Student: The target is the signal recognition particle 19 kDa protein from Haloarcula marismortui: MVENVIWPAALDANRSRSDGRRVSLDLAVENPTVDEIAKAVQQVGYDAVIERDKTYPREYEGRGRVVVKDADDATKSDLLGAVAAYMQALRE

The starting antibody Fv, numbered sequentially along each chain, is: VH: QVQLVQSGAEVKKPGASVKVSCKAFGYTFTDSLVHWVRQAPGQGLEWVGWIDPETGNTRYAQKFQGRVTMTRDTSISTAYMELSRLRSDDTAVYYCARNDLLSGPYFDSWGQGTMVTVSS VL: DIQMTQSPSSVSASVGDRVTIACQASQYISSFLNWYQQRPGKAPQLLIYKASRLASGVPSRFSGSGSGTDFTLTINSLQPEDFATYYCQQAYDPLSTFGGGTKLEIK

Predicted starting complex, target first:
Amino acid sequence: MVENVIWPAALDANRSRSDGRRVSLDLAVENPTVDEIAKAVQQVGYDAVIERDKTYPREYEGRGRVVVKDADDATKSDLLGAVAAYMQALRE
Amino acid sequence: QVQLVQSGAEVKKPGASVKVSCKAFGYTFTDSLVHWVRQAPGQGLEWVGWIDPETGNTRYAQKFQGRVTMTRDTSISTAYMELSRLRSDDTAVYYCARNDLLSGPYFDSWGQGTMVTVSS
Amino acid sequence: DIQMTQSPSSVSASVGDRVTIACQASQYISSFLNWYQQRPGKAPQLLIYKASRLASGVPSRFSGSGSGTDFTLTINSLQPEDFATYYCQQAYDPLSTFGGGTKLEIK
């Protein structure tokens, strides 16, 4: 089974692409949390599982990650773009 | 079992305001967005906006920006939509709806609708 | 805003027919499209989500397909209860939009 995993670094305006950001800066947010990411994933249309004990390889402190269930119908890039847009909207 | 119960029908004159309520039952009110969708007689569905009951944050369709205000009272699990400076083309059934977080990204829980009639 | 265009606006069909309804987005929305059925005097009900996934309790004669900008709802072997209006809705942009609807009438 292929799982789509979203790390906070992927959406983080405070990270360079070489440090793990996977969306453009105009879609990124500062200091994204796994709770915000999971909420956005649900609003895009997928079940989300938070794994709070996971640490992104290039970070010292663990911020967790979000596992996106049944996302076979979208590319990782499409998923990240939609999730980023919803996170920005949910923040206002 | 999730249920959304809306306030009763309203008749208003042009220029007035209307406030529609939507009381939630059977789920934790602050765990999902409440959407508002309207439907003019014989017409299609039109998304008005949503409110996040946890934070009070809102998003509105551009068409309604400046005329709509969505609020909530978490102590009674109730969302509100207020539309001001009413015009005859605001005559519609107004629905509230929410996503079931465990079932996916759809509006499977809709209120019964509130008819708002704007007439001179 | 992303504009959603449905075609046709209405269709007449007989019980047992196969009906196809189209929905086109004004820009790329991946597979983030939902279909709703609305019977007269009732609130809408979800039929299909994420372009092709049937909602709970929806008969298998309903199917959805498409990705990107072009989407299709198909009803195989039309039943009397299927005479309703069908709406598509994009869920890619948080500023959600509906198509104009397709009314399915008995011939």
């Amino acid at each position: 089974m292929v799982e789509n995993v979203i790390w906070p670094a992927a959406l983080d305006a405070n990270r360079s692409r070489s440090d793990g950001r996977r969306v453009s800066l105009d879609l990124a947010v500062e200091n994204p949390t796994v709770d915000e990411i999971a909420k956005a994933v649900q609003q895009v249309g997928y079940d989300a599982v938070i794994e709070r004990d996971k640490t992104y390889p290039r970070e010292y402190e663990g911020r967790g990650r979000v596992v996106v269930k049944d996302a076979d119908d979208a590319t990782k890039s499409d998923l990240l773009g939609a999730v980023a847009a919803y996170m920005q909207a949910l923040r206002e | 079992q999730v249920q959304l119960v809306q306030s009763g029908a309203e008749v208003k004159k042009p220029g007035a305001s209307v406030k529609v309520s939507c009381k939630a039952f059977g789920y934790t009110f602050t765990d999902s967005l409440v959407h508002w969708v309207r439907q003019a007689p014989g017409q299609g569905l039109e998304w008005v906006g949503w409110i996040d009951p946890e934070t009070g944050n809102t998003r509105y369709a551009q068409k309604f920006q400046g005329r709509v205000t969505m609020t909530r009272d978490t102590s009674i699990s109730t969302a509100y939509m207020e539309l001001s400076r009413l015009r005859s083309d605001d005559t519609a059934v107004y629905y509230c709806a929410r996503n079931d977080l465990l079932s996916g990204p759809y509006f499977d829980s809709w209120g019964q609708g509130t008819m708002v009639t704007v007439s001179s | 805003d992303i504009q959603m265009t449905q075609s046709p606006s209405s269709v007449s069909a007989s019980v047992g027919d196969r009906v196809t309804i189209a929905c086109q987005a004004s820009q790329y929305i991946s597979s983030f499209l939902n279909w709703y059925q609305q019977r007269p005097g009732k609130a809408p009900q979800l039929l299909i989500y994420k372009a092709s996934r049937l909602a709970s309790g929806v008969p298998s004669r309903f199917s959805g397909s498409g990705s990107g900008t072009d989407f299709t709802l198909t009803i195989n072997s039309l039943q009397p209860e299927d005479f309703a209006t069908y709406y598509c809705q994009q869920a890619y942009d948080p500023l959600s939009t509906f198509g104009g609807g397709t009314k399915l009438e008995i011939k």

All structures and changes in binding are computed, not measured.

In the first trial, should heavy Leu33→Phe, in CDR-H1, bind worse than the starting design?

Tutor: Yes, it is predicted to bind worse. Neither design has a reliable position on the target, so the contacts of both side chains are unknown. Leucine stays.

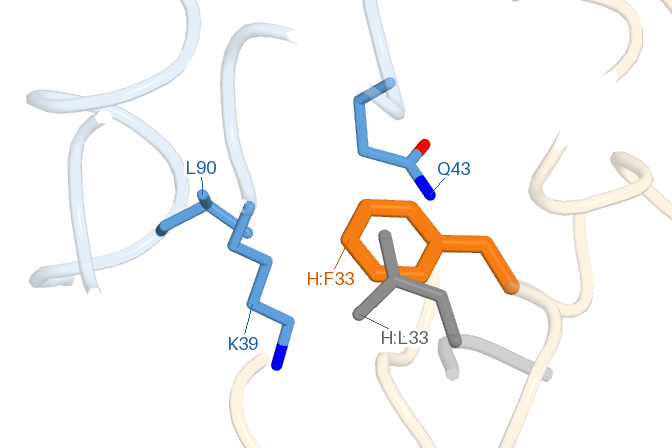
Heavy Leu33→Phe, with the old side chain in gray, the new one in orange, and target Lys39, Gln43 and Leu90 in blue. In every panel, a dashed line is a polar contact in that particular model; only those that persist from model to model count as bonds in the text.

Student: Is it correct that light Phe32→Asn, in CDR-L1, outperforms the starting design?

Tutor: No, it is expected to underperform. Trading an aromatic ring for a small amide may remove useful packing surface, but the binding geometry is too uncertain to tell.

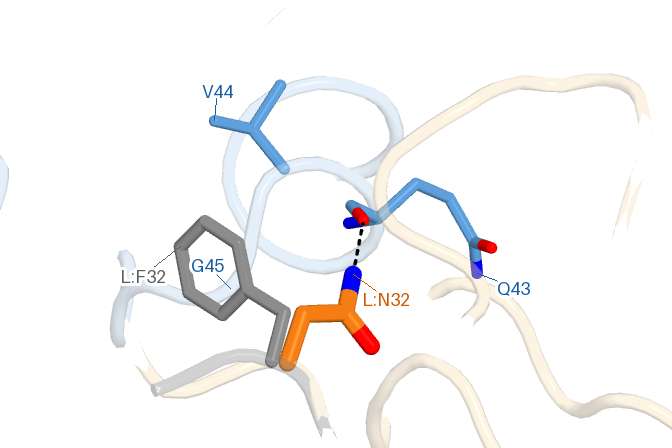
Light Phe32→Asn with target Gln43, Val44 and Gly45, the old binder laid onto the new pose.

Student: What's the binding verdict on light Lys50→Tyr, in CDR-L2?

Tutor: Unfavorable: weaker predicted binding. A flexible, positive side chain gives way to a neutral ring, but without a dependable complex I cannot say whether charge or shape matters.

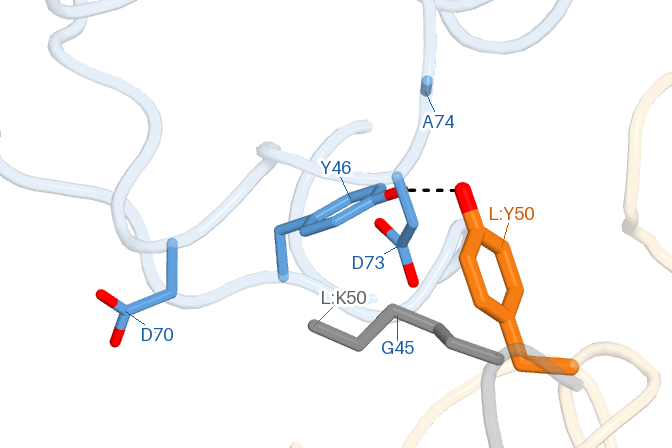
Light Lys50→Tyr with target Gly45, Tyr46, Asp70, Asp73 and Ala74.

Student: Does binding rise after heavy Trp50→Val, in CDR-H2?

Tutor: No, computed binding falls. Valine offers much less surface to bury than tryptophan, a possible reason, though the binder's placement remains unresolved.

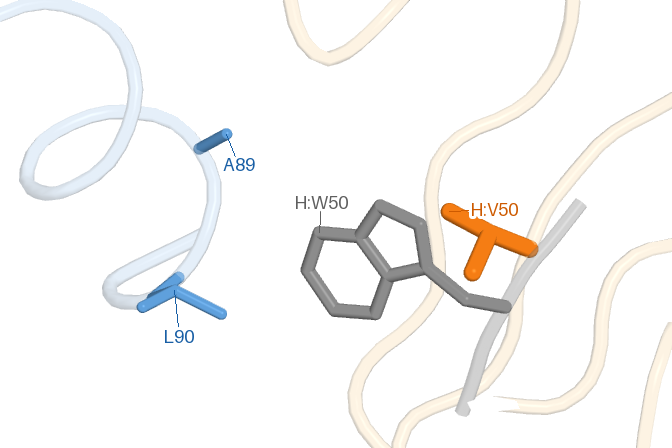
Heavy Trp50→Val with target Ala89 and Leu90.

Student: Should heavy Asn99→Gln, in CDR-H3, bind worse than the starting design?

Tutor: Yes, the prediction is worse. The amide is kept and moved one carbon farther out, and there are no trustworthy contacts to explain why that hurts.

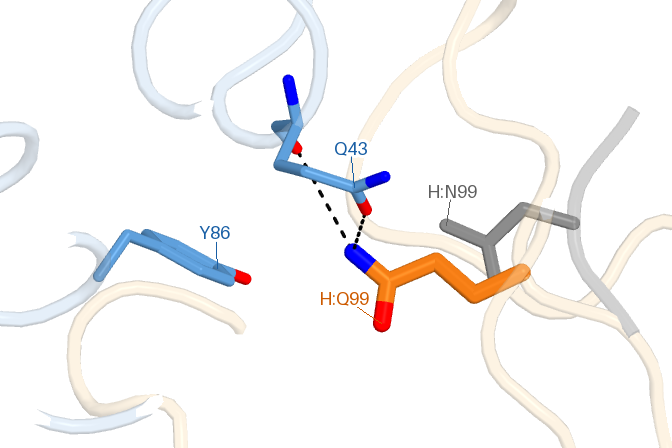
Heavy Asn99→Gln with target Gln43 and Tyr86, the old binder laid onto the new pose.

Student: Does heavy Glu54→Trp, in CDR-H2, outperform the starting design?

Tutor: No, it is modelled to underperform, again with uncertain placement. The lost negative charge or the added bulk could be responsible. The starting sequence remains the best design so far.

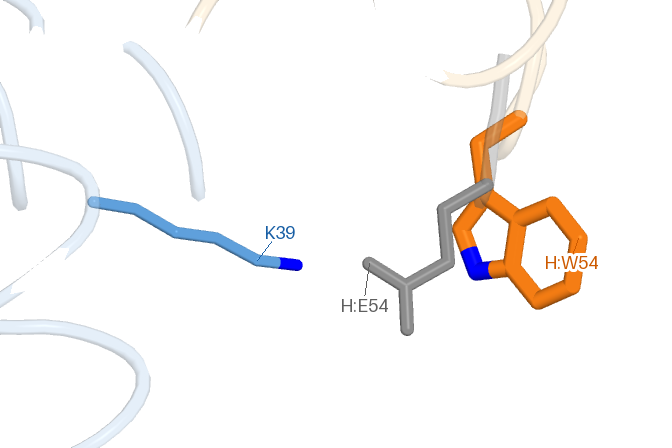
Heavy Glu54→Trp with target Lys39.

Student: What's the verdict on light Ala91→Ser, in CDR-L3?

Tutor: Favorable: far stronger predicted binding, and the replacement is carried forward. The binder now takes a credible position, with the backbone of light Ser91 hydrogen-bonded to target Tyr86. Alanine has the same backbone, so that bond alone does not explain the gain. The added hydroxyl may help the loop adopt a suitable shape.

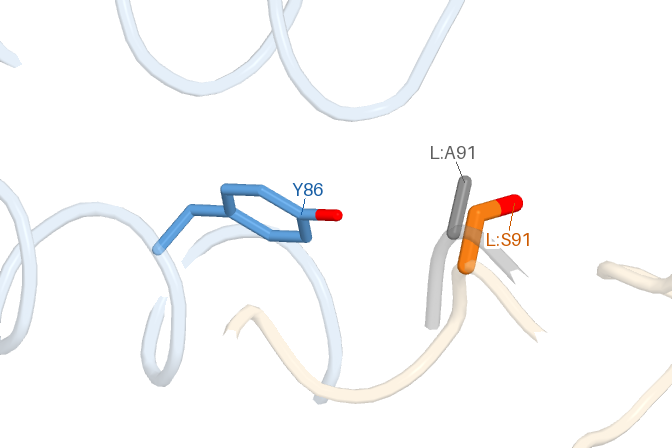
Light Ala91→Ser with target Tyr86.

Student: Heavy Leu102, in CDR-H3, only grazes target Gln42. Does binding rise after Leu102→Lys?

Tutor: Yes, predicted binding rises, and lysine joins the best design so far. It brushes target Gln42 and Asp47. A positive charge near that aspartate plausibly suits this spot better than a hydrophobic group with little to pack against, although no salt bridge appears.

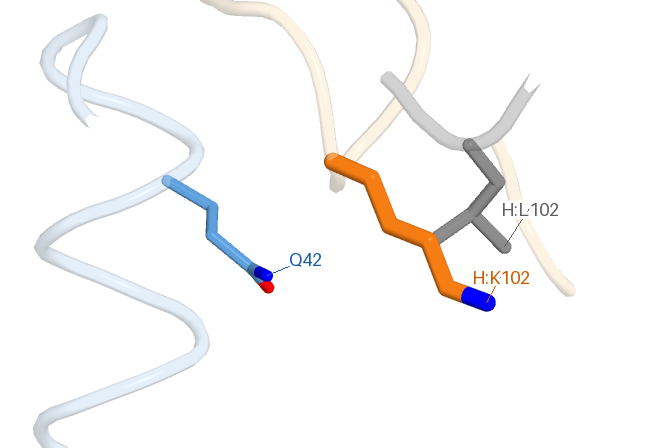
Heavy Leu102→Lys with target Gln42, the old binder laid onto the new pose.

Student: Light Ser91 bonds through its backbone to target Tyr86. Should Ser91→Glu bind worse than the best design so far?

Tutor: No, it is expected to bind about the same, so serine stays. The backbone bond persists. Light Lys50 moves its hydrogen bond from the backbone of target Gly45 to that of Val44, and heavy Leu101 gains packing against target Gly45. Heavy Pro105 loses its packing with target Val44, and heavy Arg59 its bond to the target's Gln88 backbone. These shifts may roughly cancel.

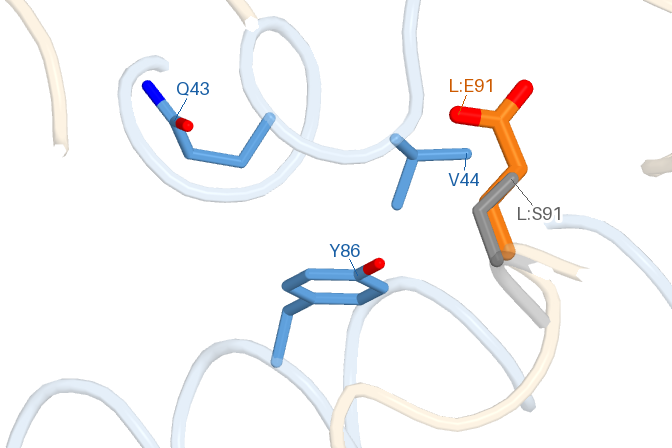
Light Ser91→Glu with target Gln43, Val44 and Tyr86.

Student: Heavy Asn57, in CDR-H2, hydrogen-bonds to the backbone of target Leu90 and Arg91 and rests against Glu92. Is it correct that Asn57→Tyr outperforms the best design so far?

Tutor: No, predicted performance is on par, and tyrosine is not kept. The ring lies against target Arg91 and Glu92 without those hydrogen bonds. Light Arg53 gains packing with target Asp73, while light Phe32 loses it with target Ala82 and heavy Arg59 loses its bond to the target's Gln88 backbone. The new packing may just offset the losses.

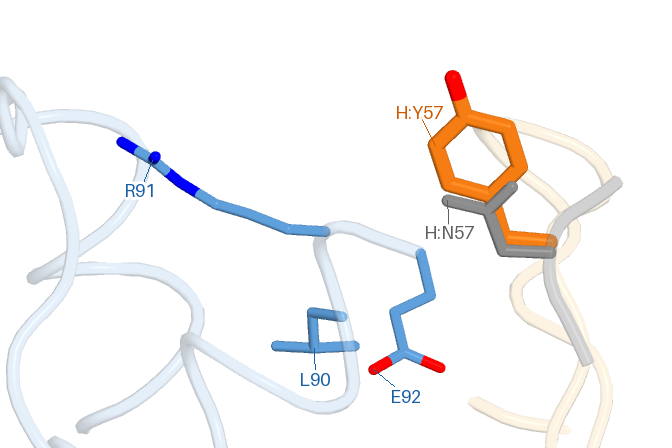
Heavy Asn57→Tyr with target Leu90, Arg91 and Glu92.

Student: Starting from that same hydrogen-bonded asparagine, what's the verdict on heavy Asn57→Val?

Tutor: Favorable: stronger computed binding, making this the best design so far. Valine packs against target Arg91, so the asparagine's bonds appear dispensable. Tyrosine also reaches that arginine without a gain, which suggests that a compact nonpolar side chain fits this end of the target better than a large ring.

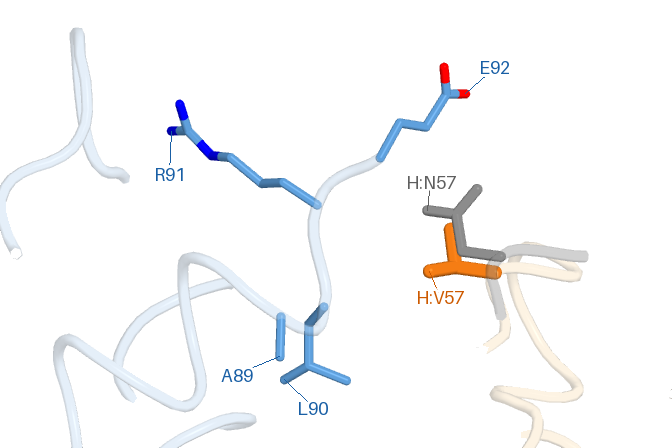
Heavy Asn57→Val with target Ala89, Leu90, Arg91 and Glu92.

Student: Light Ser30, in CDR-L1, sits against target Asp78 and hydrogen-bonds to it. Does binding rise after Ser30→Lys?

Tutor: No, predicted binding falls sharply, and the binder can no longer be placed reliably. Serine stays. Although lysine could attract an aspartate, the likely problem is geometry: a short hydroxyl bonds at close range, where a long side chain may not fit.

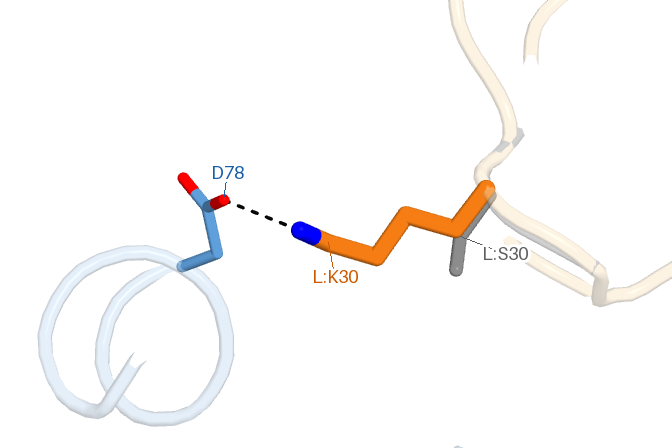
Light Ser30→Lys with target Asp78, the old binder laid onto the new pose.

Student: Light Tyr92, in CDR-L3, packs against target Ala82. Should Tyr92→Ser bind worse than the best design so far?

Tutor: No, about the same in the prediction, and tyrosine is retained. Serine makes only glancing contact with target Ala82 and Tyr86, while heavy Arg59 gains a hydrogen bond to the target's Glu92 backbone. Either the ring contributes little or the new bond may compensate.

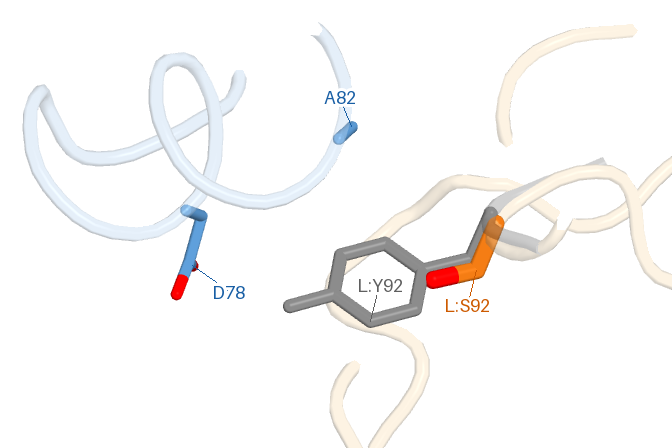
Light Tyr92→Ser with target Asp78 and Ala82.

Student: Light Ser91 still has its backbone bond to target Tyr86. Does the reversal, Ser91→Ala, outperform the best design so far?

Tutor: No, it is predicted to underperform, so serine stays. Alanine keeps the bond, and heavy Leu101 gains a backbone-to-backbone bond with target Gln43, but heavy Leu33 loses its packing against target Gln43 and Leu90. Since serine beats alanine in both settings and glutamate matches serine, a polar side chain here may indirectly help seat the binder.

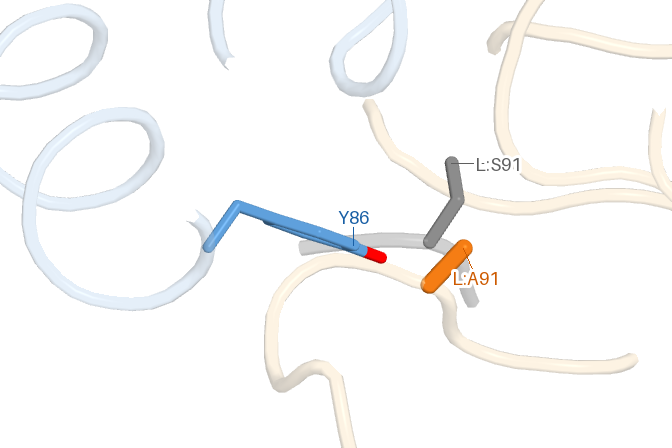
Light Ser91→Ala with target Tyr86.

Student: Light Arg53, in CDR-L2, forms a salt bridge with target Asp73 and a hydrogen bond to the target's Asp70 backbone. What's the verdict on Arg53→His?

Tutor: Indifferent: no real change in modelled binding, so arginine remains. Histidine only packs against target Asp73, but light Lys50 takes over the salt bridge, which may explain the tolerance. That lysine loses packing with target Tyr46, as does heavy Leu33 with target Leu90, while heavy Arg59 gains a bond to the target's Glu92 backbone.

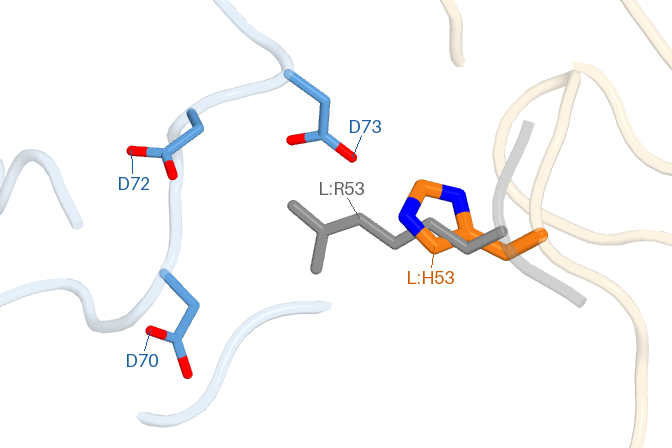
Light Arg53→His with target Asp70, Asp72 and Asp73.

Student: Heavy Leu33 lies against target Gln43 and Leu90. Does binding rise after Leu33→Met?

Tutor: No, predicted binding stays flat, and leucine is kept. Methionine holds the contact with target Gln43 but not Leu90, and heavy Pro105 gains packing against target Gly45. A flexible hydrophobic chain of similar size seems acceptable, whereas the bulkier phenylalanine fares worse in the starting design.

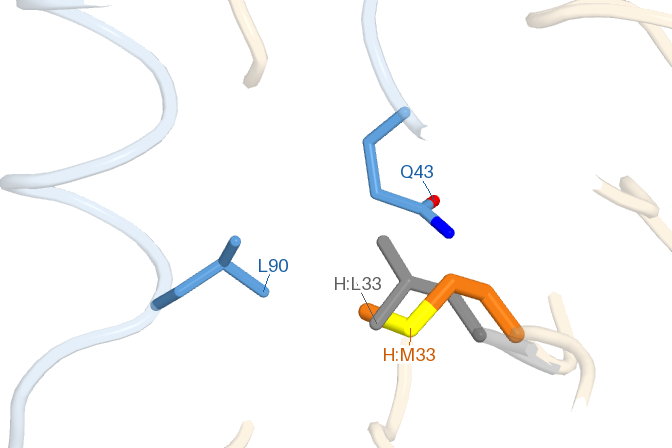
Heavy Leu33→Met with target Gln43 and Leu90.

Student: Which design is best overall?

Tutor: The one carrying heavy Asn57→Val/heavy Leu102→Lys/light Ala91→Ser. It is predicted to bind far better than the start, with moderate confidence in its interface. Its sequence is: VH: QVQLVQSGAEVKKPGASVKVSCKAFGYTFTDSLVHWVRQAPGQGLEWVGWIDPETGVTRYAQKFQGRVTMTRDTSISTAYMELSRLRSDDTAVYYCARNDLKSGPYFDSWGQGTMVTVSS VL: DIQMTQSPSSVSASVGDRVTIACQASQYISSFLNWYQQRPGKAPQLLIYKASRLASGVPSRFSGSGSGTDFTLTINSLQPEDFATYYCQQSYDPLSTFGGGTKLEIK

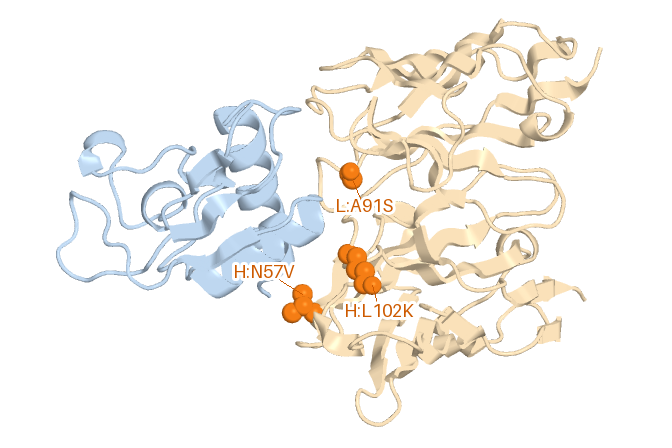
The whole final complex, with the target in pale blue, the binder in pale orange, and the side chains that differ from the start as orange spheres.

Student: What does this target want from a binder?

Tutor: The predictions favor aromatic and nonpolar side chains against its helices. Heavy Trp50 covers target Ala89 and Leu90, heavy Leu33 meets target Gln43 and Leu90, and light Phe32 lies against target Val44, Ala82 and the loop residue Tyr46. Heavy Tyr106 and light Pro94 both engage target Tyr86, though no trial tests them.

Polar contacts complete the modelled interface. Heavy Asp52 and Glu54 pair with target Lys39, light Tyr28 and Ser30 hydrogen-bond to target Asp78, and light Lys50 and Arg53 bring positive charge to target Asp73. Heavy Arg59 bonds to the backbone of target Ala89 and Arg91.

The predicted gains come from a polar residue at light 91, a compact nonpolar one at heavy 57 and a positive one at heavy 102, while light 53 and light 92 allow some variation. The predictions argue against shrinking heavy Trp50 or light Phe32, lengthening heavy Asn99, or putting aromatic rings at heavy 33, heavy 54 or light 50, although those comparisons involve uncertain complexes. They also disfavor alanine at light 91 and, most strongly, lysine in place of the small hydrogen-bonding serine at light 30.